The starting design is an antibody Fv that sits against a helical patch and neighbouring loops of a bacterial polyketide cyclase.

Target: MTITTEKSKEIVLAFYERYNARDVEGAVSYLGETYMQHNPWVTDGPEGFRRFVTFLRDNFPDGRNEVKRVIAEHDIVCLHVHSRRVPGETGRAIMDVFRVDERGKIVEHWDVIQAIPDNIYPPVNDNGYF

Starting Fv: VH: DVQLQESGPSLVKPSQTLSLTCSVTGDSSILSVWSWIRKFPGNRLEYMGYVIFPVETYYNPSLKSRISITRDTSKNQYYLDLNSVTTEDTATYYCANYTGRYWGQGTLVTVSA VL: DIVLTQSPATLSVTPGNSVSLSCRASQSIENLLHWYQQKSHESPRLLIKYASERLSGIPSRFRGRGRGTRFRLSINSVETEDFGMYFCQQAYSSNRTFGGGTKLEIK

Predicted starting complex, target first:
């Protein structure tokens, strides 16, 4: 049975809201037991994610992750995110990609992270990163 | 219980690289955020920067790309390299976690000919 | 850069009296302001985080308040172990600047 695009999107956005709020157990509750992590710096499974969000809650409780765009196809959801760990930083452009299984659990994650420079070179256009 | 300990030379000549080590015990978390702070003569504190595992760093712009903060997870150690030092870099150097709960004892580094 | 201006530079007080230390930010930093104590030959010690939250083990005579650009640290009934330097630090930006400090000394 294949999960619908609309359901996958709903699940991932609800999960991301808990993650943004640093609601550790609330966010973890969306994960499957086999949550496969492709960020090489976070271990597989719900426990790896729990440690990561706990770290964010403890060190960067005022961080802000603003979802700019959502692209979804069946069981894959991609979030385009402006992430700031403290309110006054320029932050990072992140693509967070998730796969949702037929039970509605998030079972796989990839990310691409680009720092937004604040003083290195003038850009060759003035459109920003978002 | 977390403990931090700075180590390195106490005297460095101008134009050389100042290299310090922060050794951490009681916390082996790979996701820890570790900072370097220095205190100048006259009691002025300067936040130098931090590293978040694995590659995310922040550096104080005033250090003009002279600074590098790195880590060795197998040794639970964090490193400060400050290139092209001058006498203005004479200070007591501290490592601390990001939240400021845990600090090393500090190490005085004098830059002089 | 966010500049923190601490005043006064030096505060002389007789033990038992109360004092108030000021920290002013060059722009709003919300409540993201921390207070440190540093005694001679010691490392800085975090007293108060987020303008008003005392850390575990910090005596209740230390009280922080403020939001935006103006912050104060009060010490009710100063004790002899309270003498030393006090620094504010902002955590609103990645460049976590410190104030210039206030020296609390015996009158």
């Amino acid at each position: 049975m294949t999960i619908t695009t609309e359901k996958s999107k709903e699940i991932v956005l609800a999960f991301y809201e808990r993650y943004n709020a640093r609601d550790v157990e609330g966010a973890v509750s969306y994960l499957g037991e086999t949550y496969m992590q492709h960020n090489p710096w976070v271990t597989d499974g719900p426990e790896g994610f729990r440690r990561f969000v706990t770290f964010l809650r403890d060190n960067f409780p005022d961080g802000r992750n603003e979802v700019k765009r959502v692209i979804a196809e069946h069981d894959i959801v991609c979030l385009h995110v402006h992430s700031r760990r403290v309110p006054g930083e320029t932050g990072r452009a992140i693509m967070d990609v998730f796969r949702v299984d037929e039970r509605g659990k998030i079972v796989e994650h990839w990310d691409v992270i680009q720092a937004i420079p604040d003083n290195i070179y003038p850009p060759v256009n003035d459109n920003g990163y978002f | 219980d977390v403990q931090l300990q700075e180590s390195g030379p106490s005297l460095v000549k101008p134009s050389q690289t100042l290299s310090l080590t922060c050794s951490v015990t009681g916390d082996s978390s790979i996701l820890s955020v570790w900072s370097w702070i220095r205190k100048f003569p006259g009691n002025r504190l300067e936040y130098m920067g931090y590293v978040i595992f694995p590659v995310e760093t922040y550096y104080n712009p005033s250090l003009k790309s002279r600074i590098s903060i790195t880590r060795d997870t197998s040794k639970n150690q964090y490193y400060l390299d400050l290139n092209s030092v001058t006498t203005e870099d004479t200070a007591t150097y501290y490592c601390a976690n990001y939240t400021g709960r845990y600090w090393g004892q500090g190490t005085l580094v004098t830059v002089s000919a | 850069d966010i500049v923190l201006t601490q005043s006064p530079a030096t505060l002389s007080v007789t033990p038992g009296n109360s004092v108030s230390l000021s920290c002013r930010a060059s722009q709003s930093i919300e409540n993201l302001l921390h207070w440190y104590q540093q005694k001679s030959h010691e490392s800085p010690r975090l007293l108060i985080k987020y303008a008003s939250e005392r850390l575990s083990g910090i005596p209740s005579r230390f009280r922080g308040r403020g939001r935006g650009t103006r912050f104060r640290l009060s010490i009710n009934s100063v004790e002899t172990e309270d003498f030393g330097m006090y620094f504010c630090q902002q955590a609103y930006s990645s460049n976590r600047t410190f104030g210039g400090g206030t020296k609390l000394e015996i009158k």

Every structure and binding effect here is an informed guess from computer prediction, and none is measured. Numbering runs sequentially along each chain.

VH covers a largely aromatic surface of the target: Phe52 and Phe55 in helix, Trp41 and Phe60 in loops. Beside it, VH Glu56 pairs with target Arg85 and Arg92. VL rests mainly on the target loop around Pro87 and Gly88. Each trial is compared with the parent, the best design up to that point.

## Trial 1: VH V33K + VL A91V

VH Val33, in CDR-H1, packs against target Phe55, Asn59 and Phe60, while VL Ala91, in CDR-L3, grazes target Val86. Given these changes, the variant is expected to fall far short of the parent in binding. No reliable pose emerges. Burying a charge against two phenylalanines is probably costly, though the bulkier VL residue may contribute.

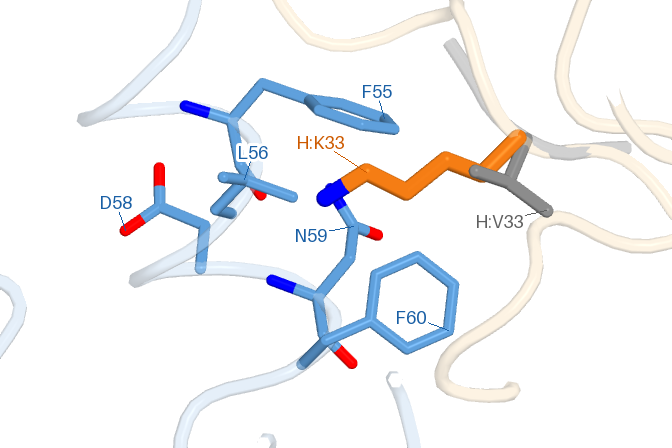
VH V33K, laid onto the parent's pose near target Phe55, Asn59 and Phe60, with the old side chain gray, the new one orange and the target blue. Here and below, any dashes link polar atoms that lie close in one sampled model; a bond that most other predictions lack is treated as absent in the text.

## Trial 2: VH Y98M + VL Y92K

VH Tyr98, in CDR-H3, contacts target Asn59 and Phe60. VL Tyr92, in CDR-L3, lies on target Pro87 and Gly88, with a backbone-to-backbone hydrogen bond to the glycine. We'd expect binding to be much weaker than the parent's. The placement becomes uncertain, perhaps because flexible chains replace two flat packing surfaces.

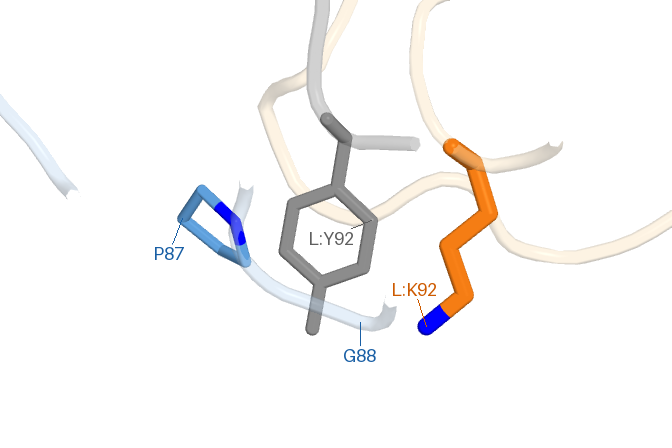
VL Y92K beside target Pro87 and Gly88.

## Trial 3: VH V33R + VL Y50L

VH Val33 sits against the target's Phe55 and Phe60, and VL Tyr50, in CDR-L2, brushes target Pro61 and Asp62. The predicted effect on binding is strongly detrimental, leaving no trustworthy pose. As with lysine, a long, charged side chain at VH 33 is the likelier cause, although it is not tested alone.

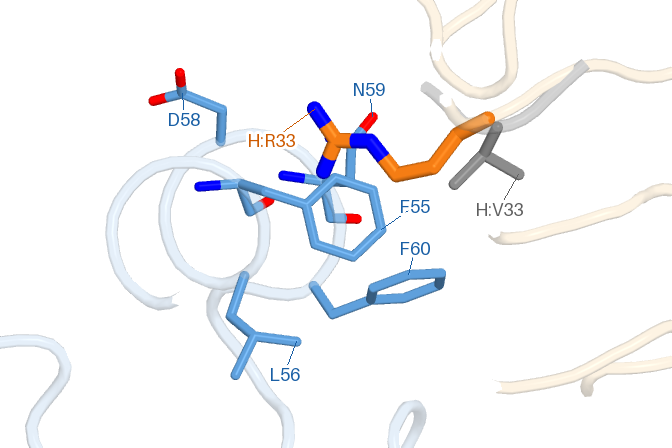
VH V33R, laid onto the parent's pose near target Phe55, Asn59 and Phe60.

## Trial 4: VH Y50P + VL Y92G

VH Tyr50, in CDR-H2, has no consistent target contact, whereas VL Tyr92 covers target Pro87 and Gly88. In the prediction, the pair seems to hurt binding badly, and the Fv finds no definite position. Glycine removes the ring from the target loop, and proline may distort the strand leading into CDR-H2. Either could suffice.

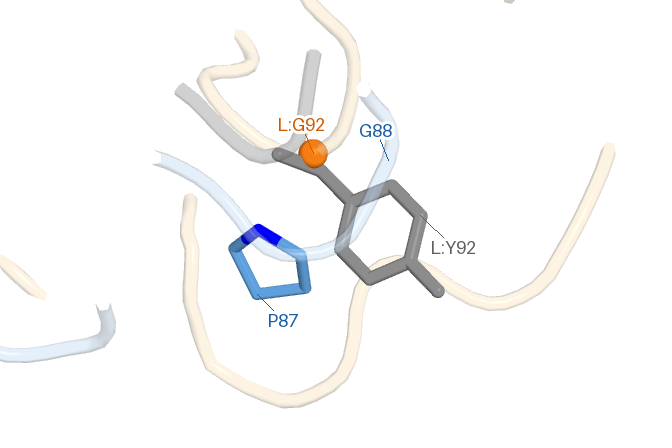
VL Y92G, laid onto the parent's pose at target Pro87 and Gly88.

## Trial 5: VH V33L + VH F53W

VH Val33 touches target Phe55, Asn59 and Phe60, and VH Phe53, in CDR-H2, leans on target Trp41. Following these changes, the modelled complex shows impaired binding. VH Leu33 keeps both phenylalanines but loses Asn59, while VH Trp53 still meets Trp41. The added bulk reaches no new partner and may fit less well.

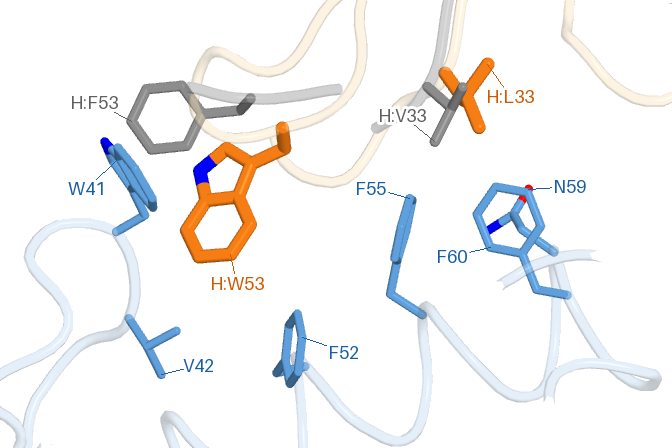
VH V33L + F53W among target Trp41, Phe55, Asn59 and Phe60.

## Trial 6: VH E56Y + VH Y98V

VH Glu56, in CDR-H2, forms salt bridges with target Arg85 and Arg92, and VH Tyr98 packs on target Asn59 and Phe60. The variant is expected to bind far less well than the parent, and its pose is unresolved. Tyrosine cannot replace the negative charge, and valine has little of the ring's reach, so both losses may matter.

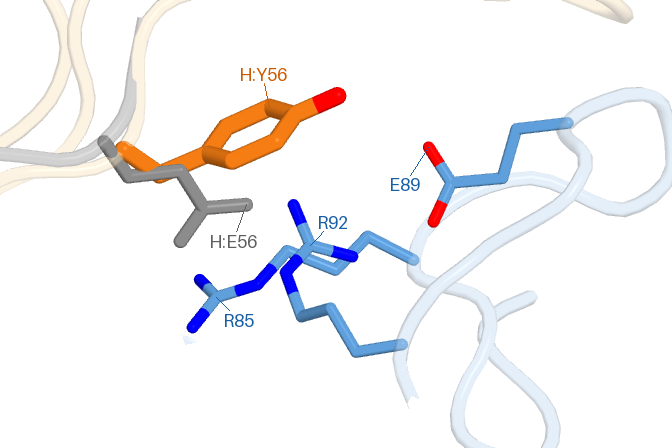
VH E56Y, laid onto the parent's pose near target Arg85, Glu89 and Arg92.

## Trial 7: VH F53V + VL S94H

VH Phe53 contacts target Trp41, and VL Ser94, in CDR-L3, hydrogen-bonds to target Glu89. We'd expect binding to be about on par with the parent's, so the parent stays. VH Val53 makes no lasting contact. VL His94 preserves the hydrogen bond and packs against target Val86 and Glu89. A loss and a gain may cancel, or both may be minor.

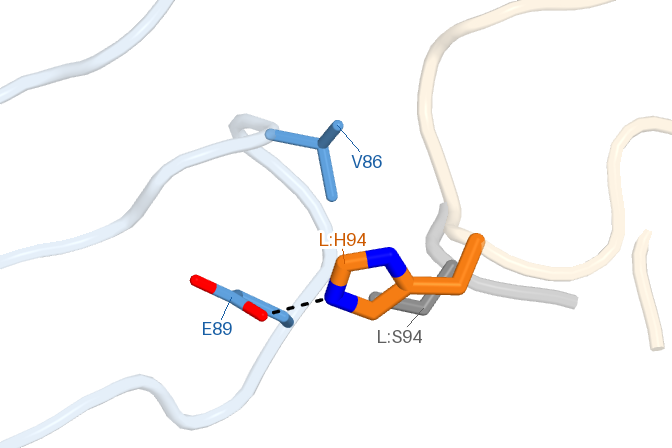
VL S94H beside target Val86 and Glu89.

## Trial 8: VL E30Y + VL Y92S

VL Glu30, in CDR-L1, pairs with target Arg64, while VL Tyr92 rests on target Pro87 and Gly88. The computed effect on binding is severely detrimental, with no dependable pose. All three variants lacking VL Tyr92 have fared this way, which suggests its ring matters, though here a salt bridge is removed too.

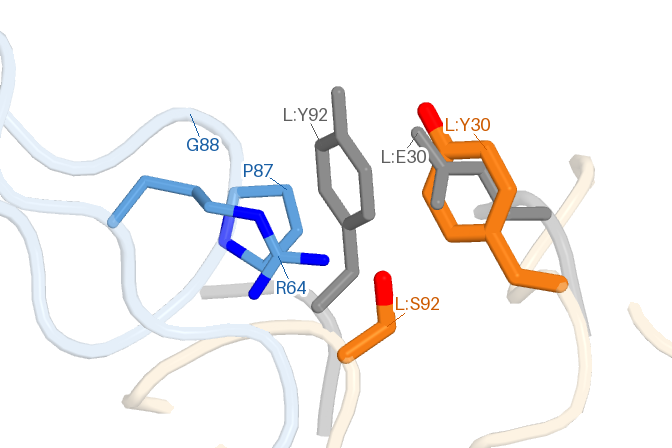
VL E30Y + Y92S near target Arg64, Pro87 and Gly88.

## Trial 9: VH E56Y + VH T99S

VH Glu56 engages target Arg85 and Arg92, and VH Thr99, in CDR-H3, only skims target Asp58 and Asn59. The pair seems to hurt predicted binding greatly, and no clear pose forms. Because T99S is a mild change at a marginal contact, suspicion falls on the lost charge, as in trial 6.

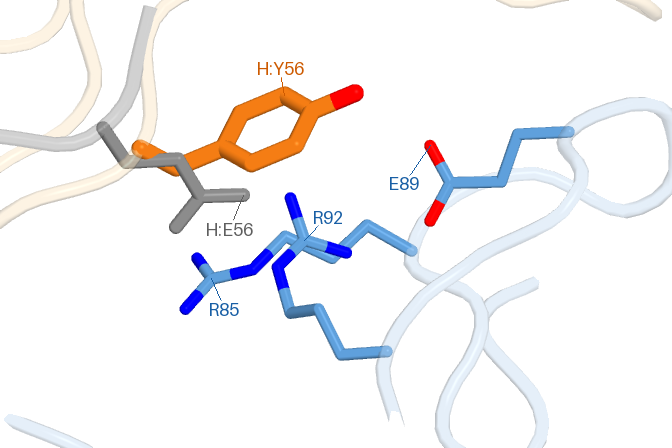
VH E56Y, overlaid on the parent's pose beside target Arg85, Glu89 and Arg92.

## Trial 10: VL Y50V + VL A91G

VL Tyr50 lightly touches target Pro61 and Asp62, and VL Ala91 does the same to target Val86. Following these changes, the complex shows improved binding in the model, and both are carried forward. VL Val50 has no regular contact, and VL Gly91 still grazes Val86. The contacts do not explain the gain, though smaller residues might let VL settle more comfortably.

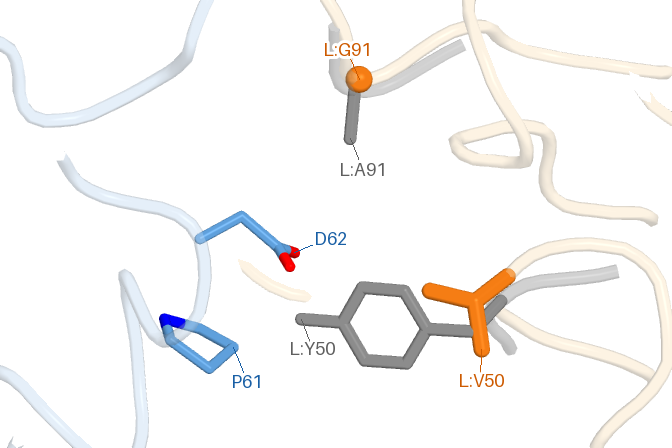
VL Y50V + A91G, with target Pro61 and Asp62.

## Trial 11: VH Y50P + VH F53A

VH Tyr50 makes no sustained contact, and VH Phe53 packs against target Trp41. The variant is expected to fall well below the parent in binding, and cannot be placed reliably. The variant with valine at VH 53 held its ground, so the proline, shared with trial 4, is the stronger suspect, presumably through backbone strain.

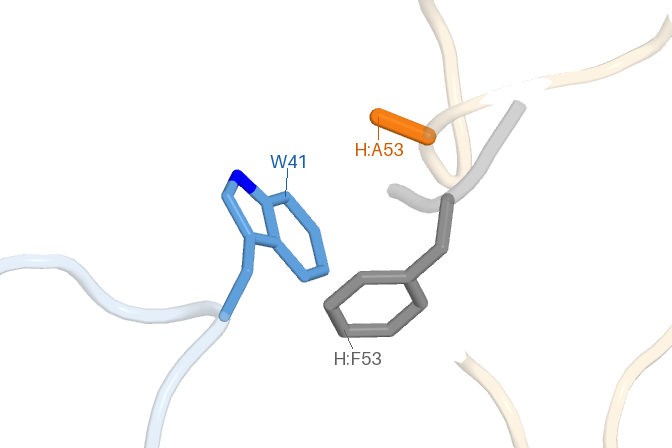
VH F53A beside target Trp41.

## Trial 12: VH F53H + VH Y98F

In this parent, VH Phe53 lies against target Trp41 and VH Tyr98 against target Phe60. We'd expect weaker binding than the parent's. VH His53 hardly reaches Trp41, while VH Phe98 retains Phe60. The cost could come from the more polar histidine or from the missing tyrosine hydroxyl.

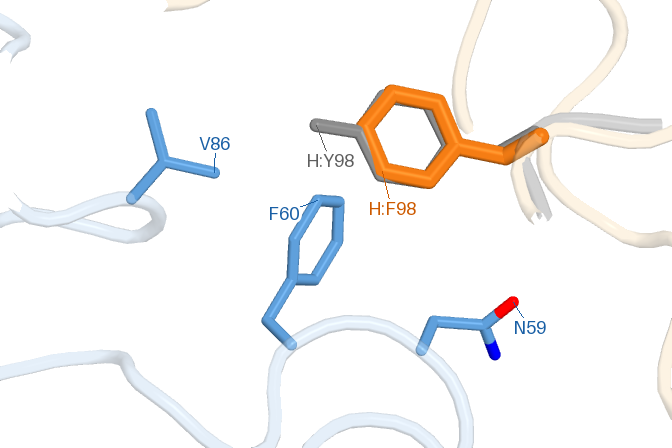
VH Y98F near target Asn59, Phe60 and Val86.

## Trial 13: VH Y98V + VL L32A

VH Tyr98 contacts target Phe60, and VL Leu32, in CDR-L1, packs on target Asp62 and Pro87. The predicted effect on binding is highly detrimental, and no convincing pose remains. Shortening both side chains probably leaves gaps under both halves of the Fv.

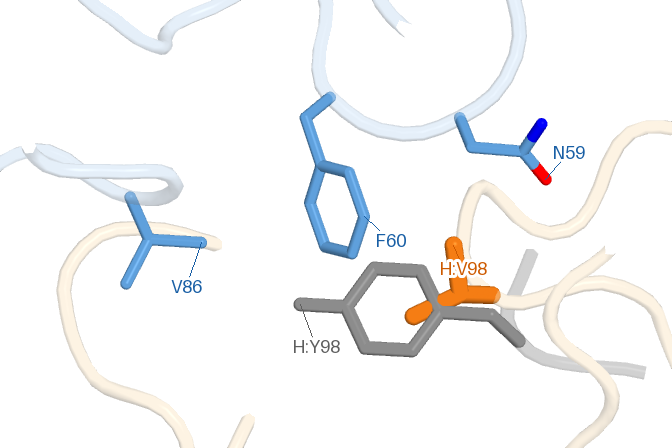
VH Y98V near target Asn59, Phe60 and Val86.

## Trial 14: VH V55F + VL S93T

VH Val55, in CDR-H2, has no persistent contact, and VL Ser93, in CDR-L3, just reaches target Val86. The pair seems to help predicted binding, and the variant becomes the parent. VL Thr93 now packs on target Gly88, while VH Phe55 still lacks a steady partner. Threonine's extra methyl group may improve the fit, but the credit cannot be divided.

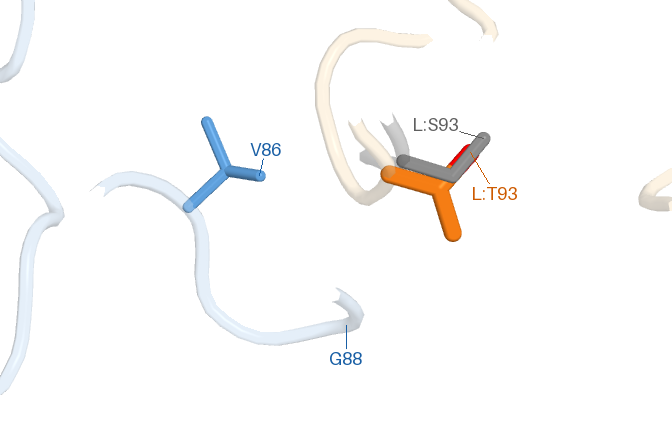
VL S93T beside target Val86 and Gly88.

## Trial 15: VH S32D + VH Y98E

VH Ser32, in CDR-H1, brushes target Phe55, and VH Tyr98 rests against target Phe60. Following these changes, the modelled complex shows greatly impaired binding. VH Asp32 only grazes target Phe55 and Asn59, and VH Glu98 only Asn59 and Phe60. VH Leu31, Ile52 and Phe53 also lose target Arg51, Arg85 and Trp41, respectively. Two carboxylates beside aromatic rings probably loosen the whole patch.

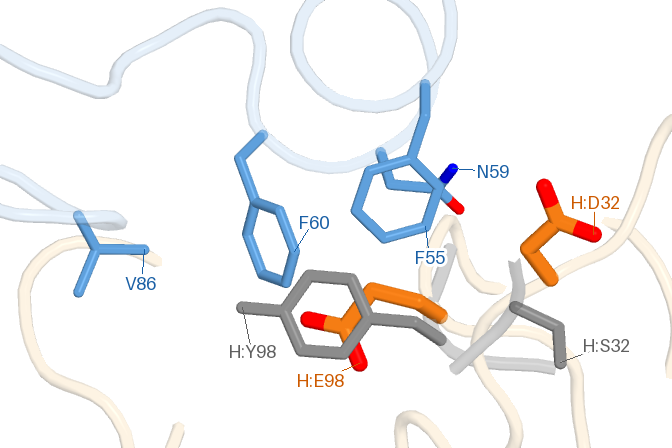
VH S32D + Y98E near target Phe55, Asn59 and Phe60.

## Trial 16: VH L31M + VH P54W

VH Leu31, in CDR-H1, packs on target Arg51 and Phe55, and VH Pro54, in CDR-H2, on target Trp41. The variant is expected to surpass the parent in binding, and both changes are kept. VH Met31 adds target Phe52, VH Trp54 spans target Trp41, Phe52 and Phe55, and VH Phe53 shifts from Trp41 to target Phe55. Together, a flexible chain and a broad ring plausibly cover the aromatic surface more fully.

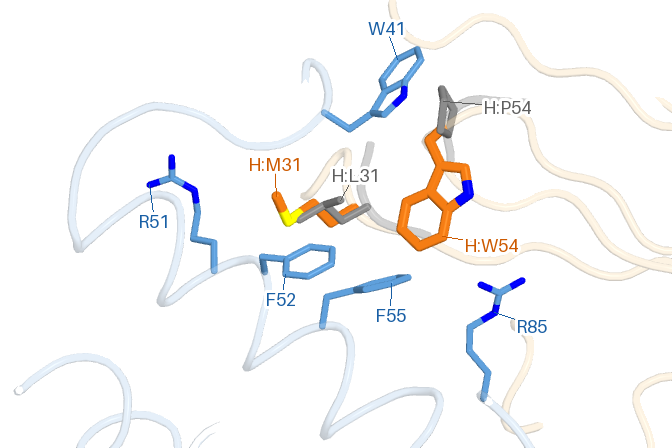
VH L31M + P54W among target Trp41, Arg51, Phe52 and Phe55.

## Trial 17: VH Y50I + VH F55Y

VH Tyr50 has no steady contact, while VH Phe55 by now packs against target Trp41. We'd expect binding to be weaker than the parent's. VH Tyr55 keeps that contact and VH Ile50 gains none, so the contacts offer no explanation. The hydroxyl may be poorly accommodated, or VH Tyr50 may support the loops.

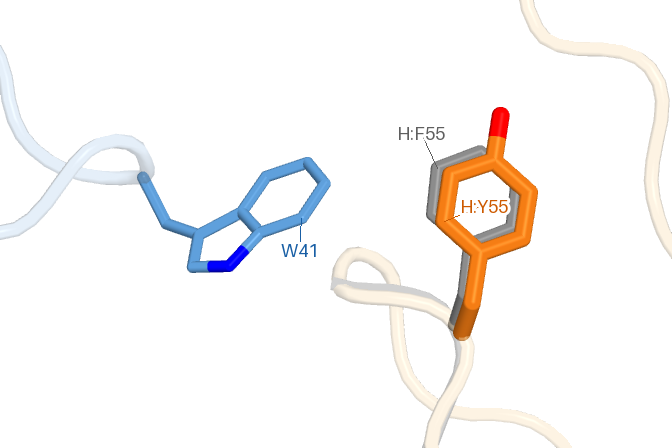
VH F55Y beside target Trp41.

## The resulting design

The best design comes from trial 16 and carries VH L31M + P54W + V55F and VL Y50V + A91G + S93T. It is predicted to bind far better than the start, with a confidently modelled interface.

Final Fv: VH: DVQLQESGPSLVKPSQTLSLTCSVTGDSSIMSVWSWIRKFPGNRLEYMGYVIFWFETYYNPSLKSRISITRDTSKNQYYLDLNSVTTEDTATYYCANYTGRYWGQGTLVTVSA VL: DIVLTQSPATLSVTPGNSVSLSCRASQSIENLLHWYQQKSHESPRLLIKVASERLSGIPSRFRGRGRGTRFRLSINSVETEDFGMYFCQQGYTSNRTFGGGTKLEIK

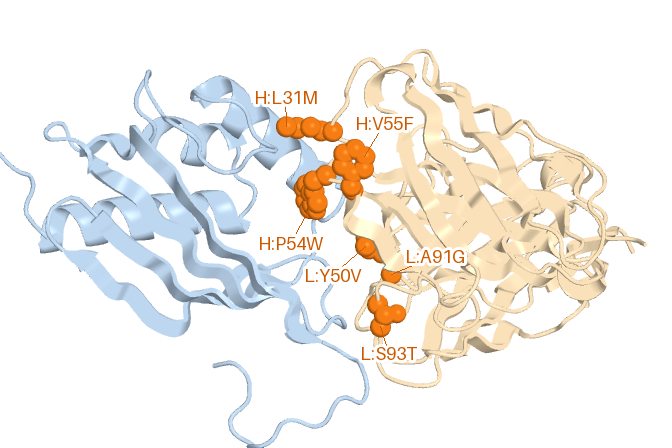
The whole final complex, with the target pale blue, the binder pale orange and side chains that differ from the start as orange spheres.

The predictions favor broad hydrophobic cover of target Trp41, Phe52 and Phe55, supplied by VH Met31, Phe53, Trp54 and Phe55. Toward target Phe60, they favor compact VH Val33, aliphatic VH Ile52 and aromatic VH Tyr98, and opposite target Arg85, the negative charge of VH Glu56. The target's Pro87 and Gly88 appear to suit VL Leu32, the ring and backbone hydrogen bond of VL Tyr92, and VL Thr93. Small residues at VL 50 and 91 are favored together.

The predictions argue against charges at VH 32, 33 or 98, proline at VH 50, and replacing VH Glu56, VH Tyr98 or VL Tyr92. Since every trial pairs two changes, each of these single-position preferences remains an inference.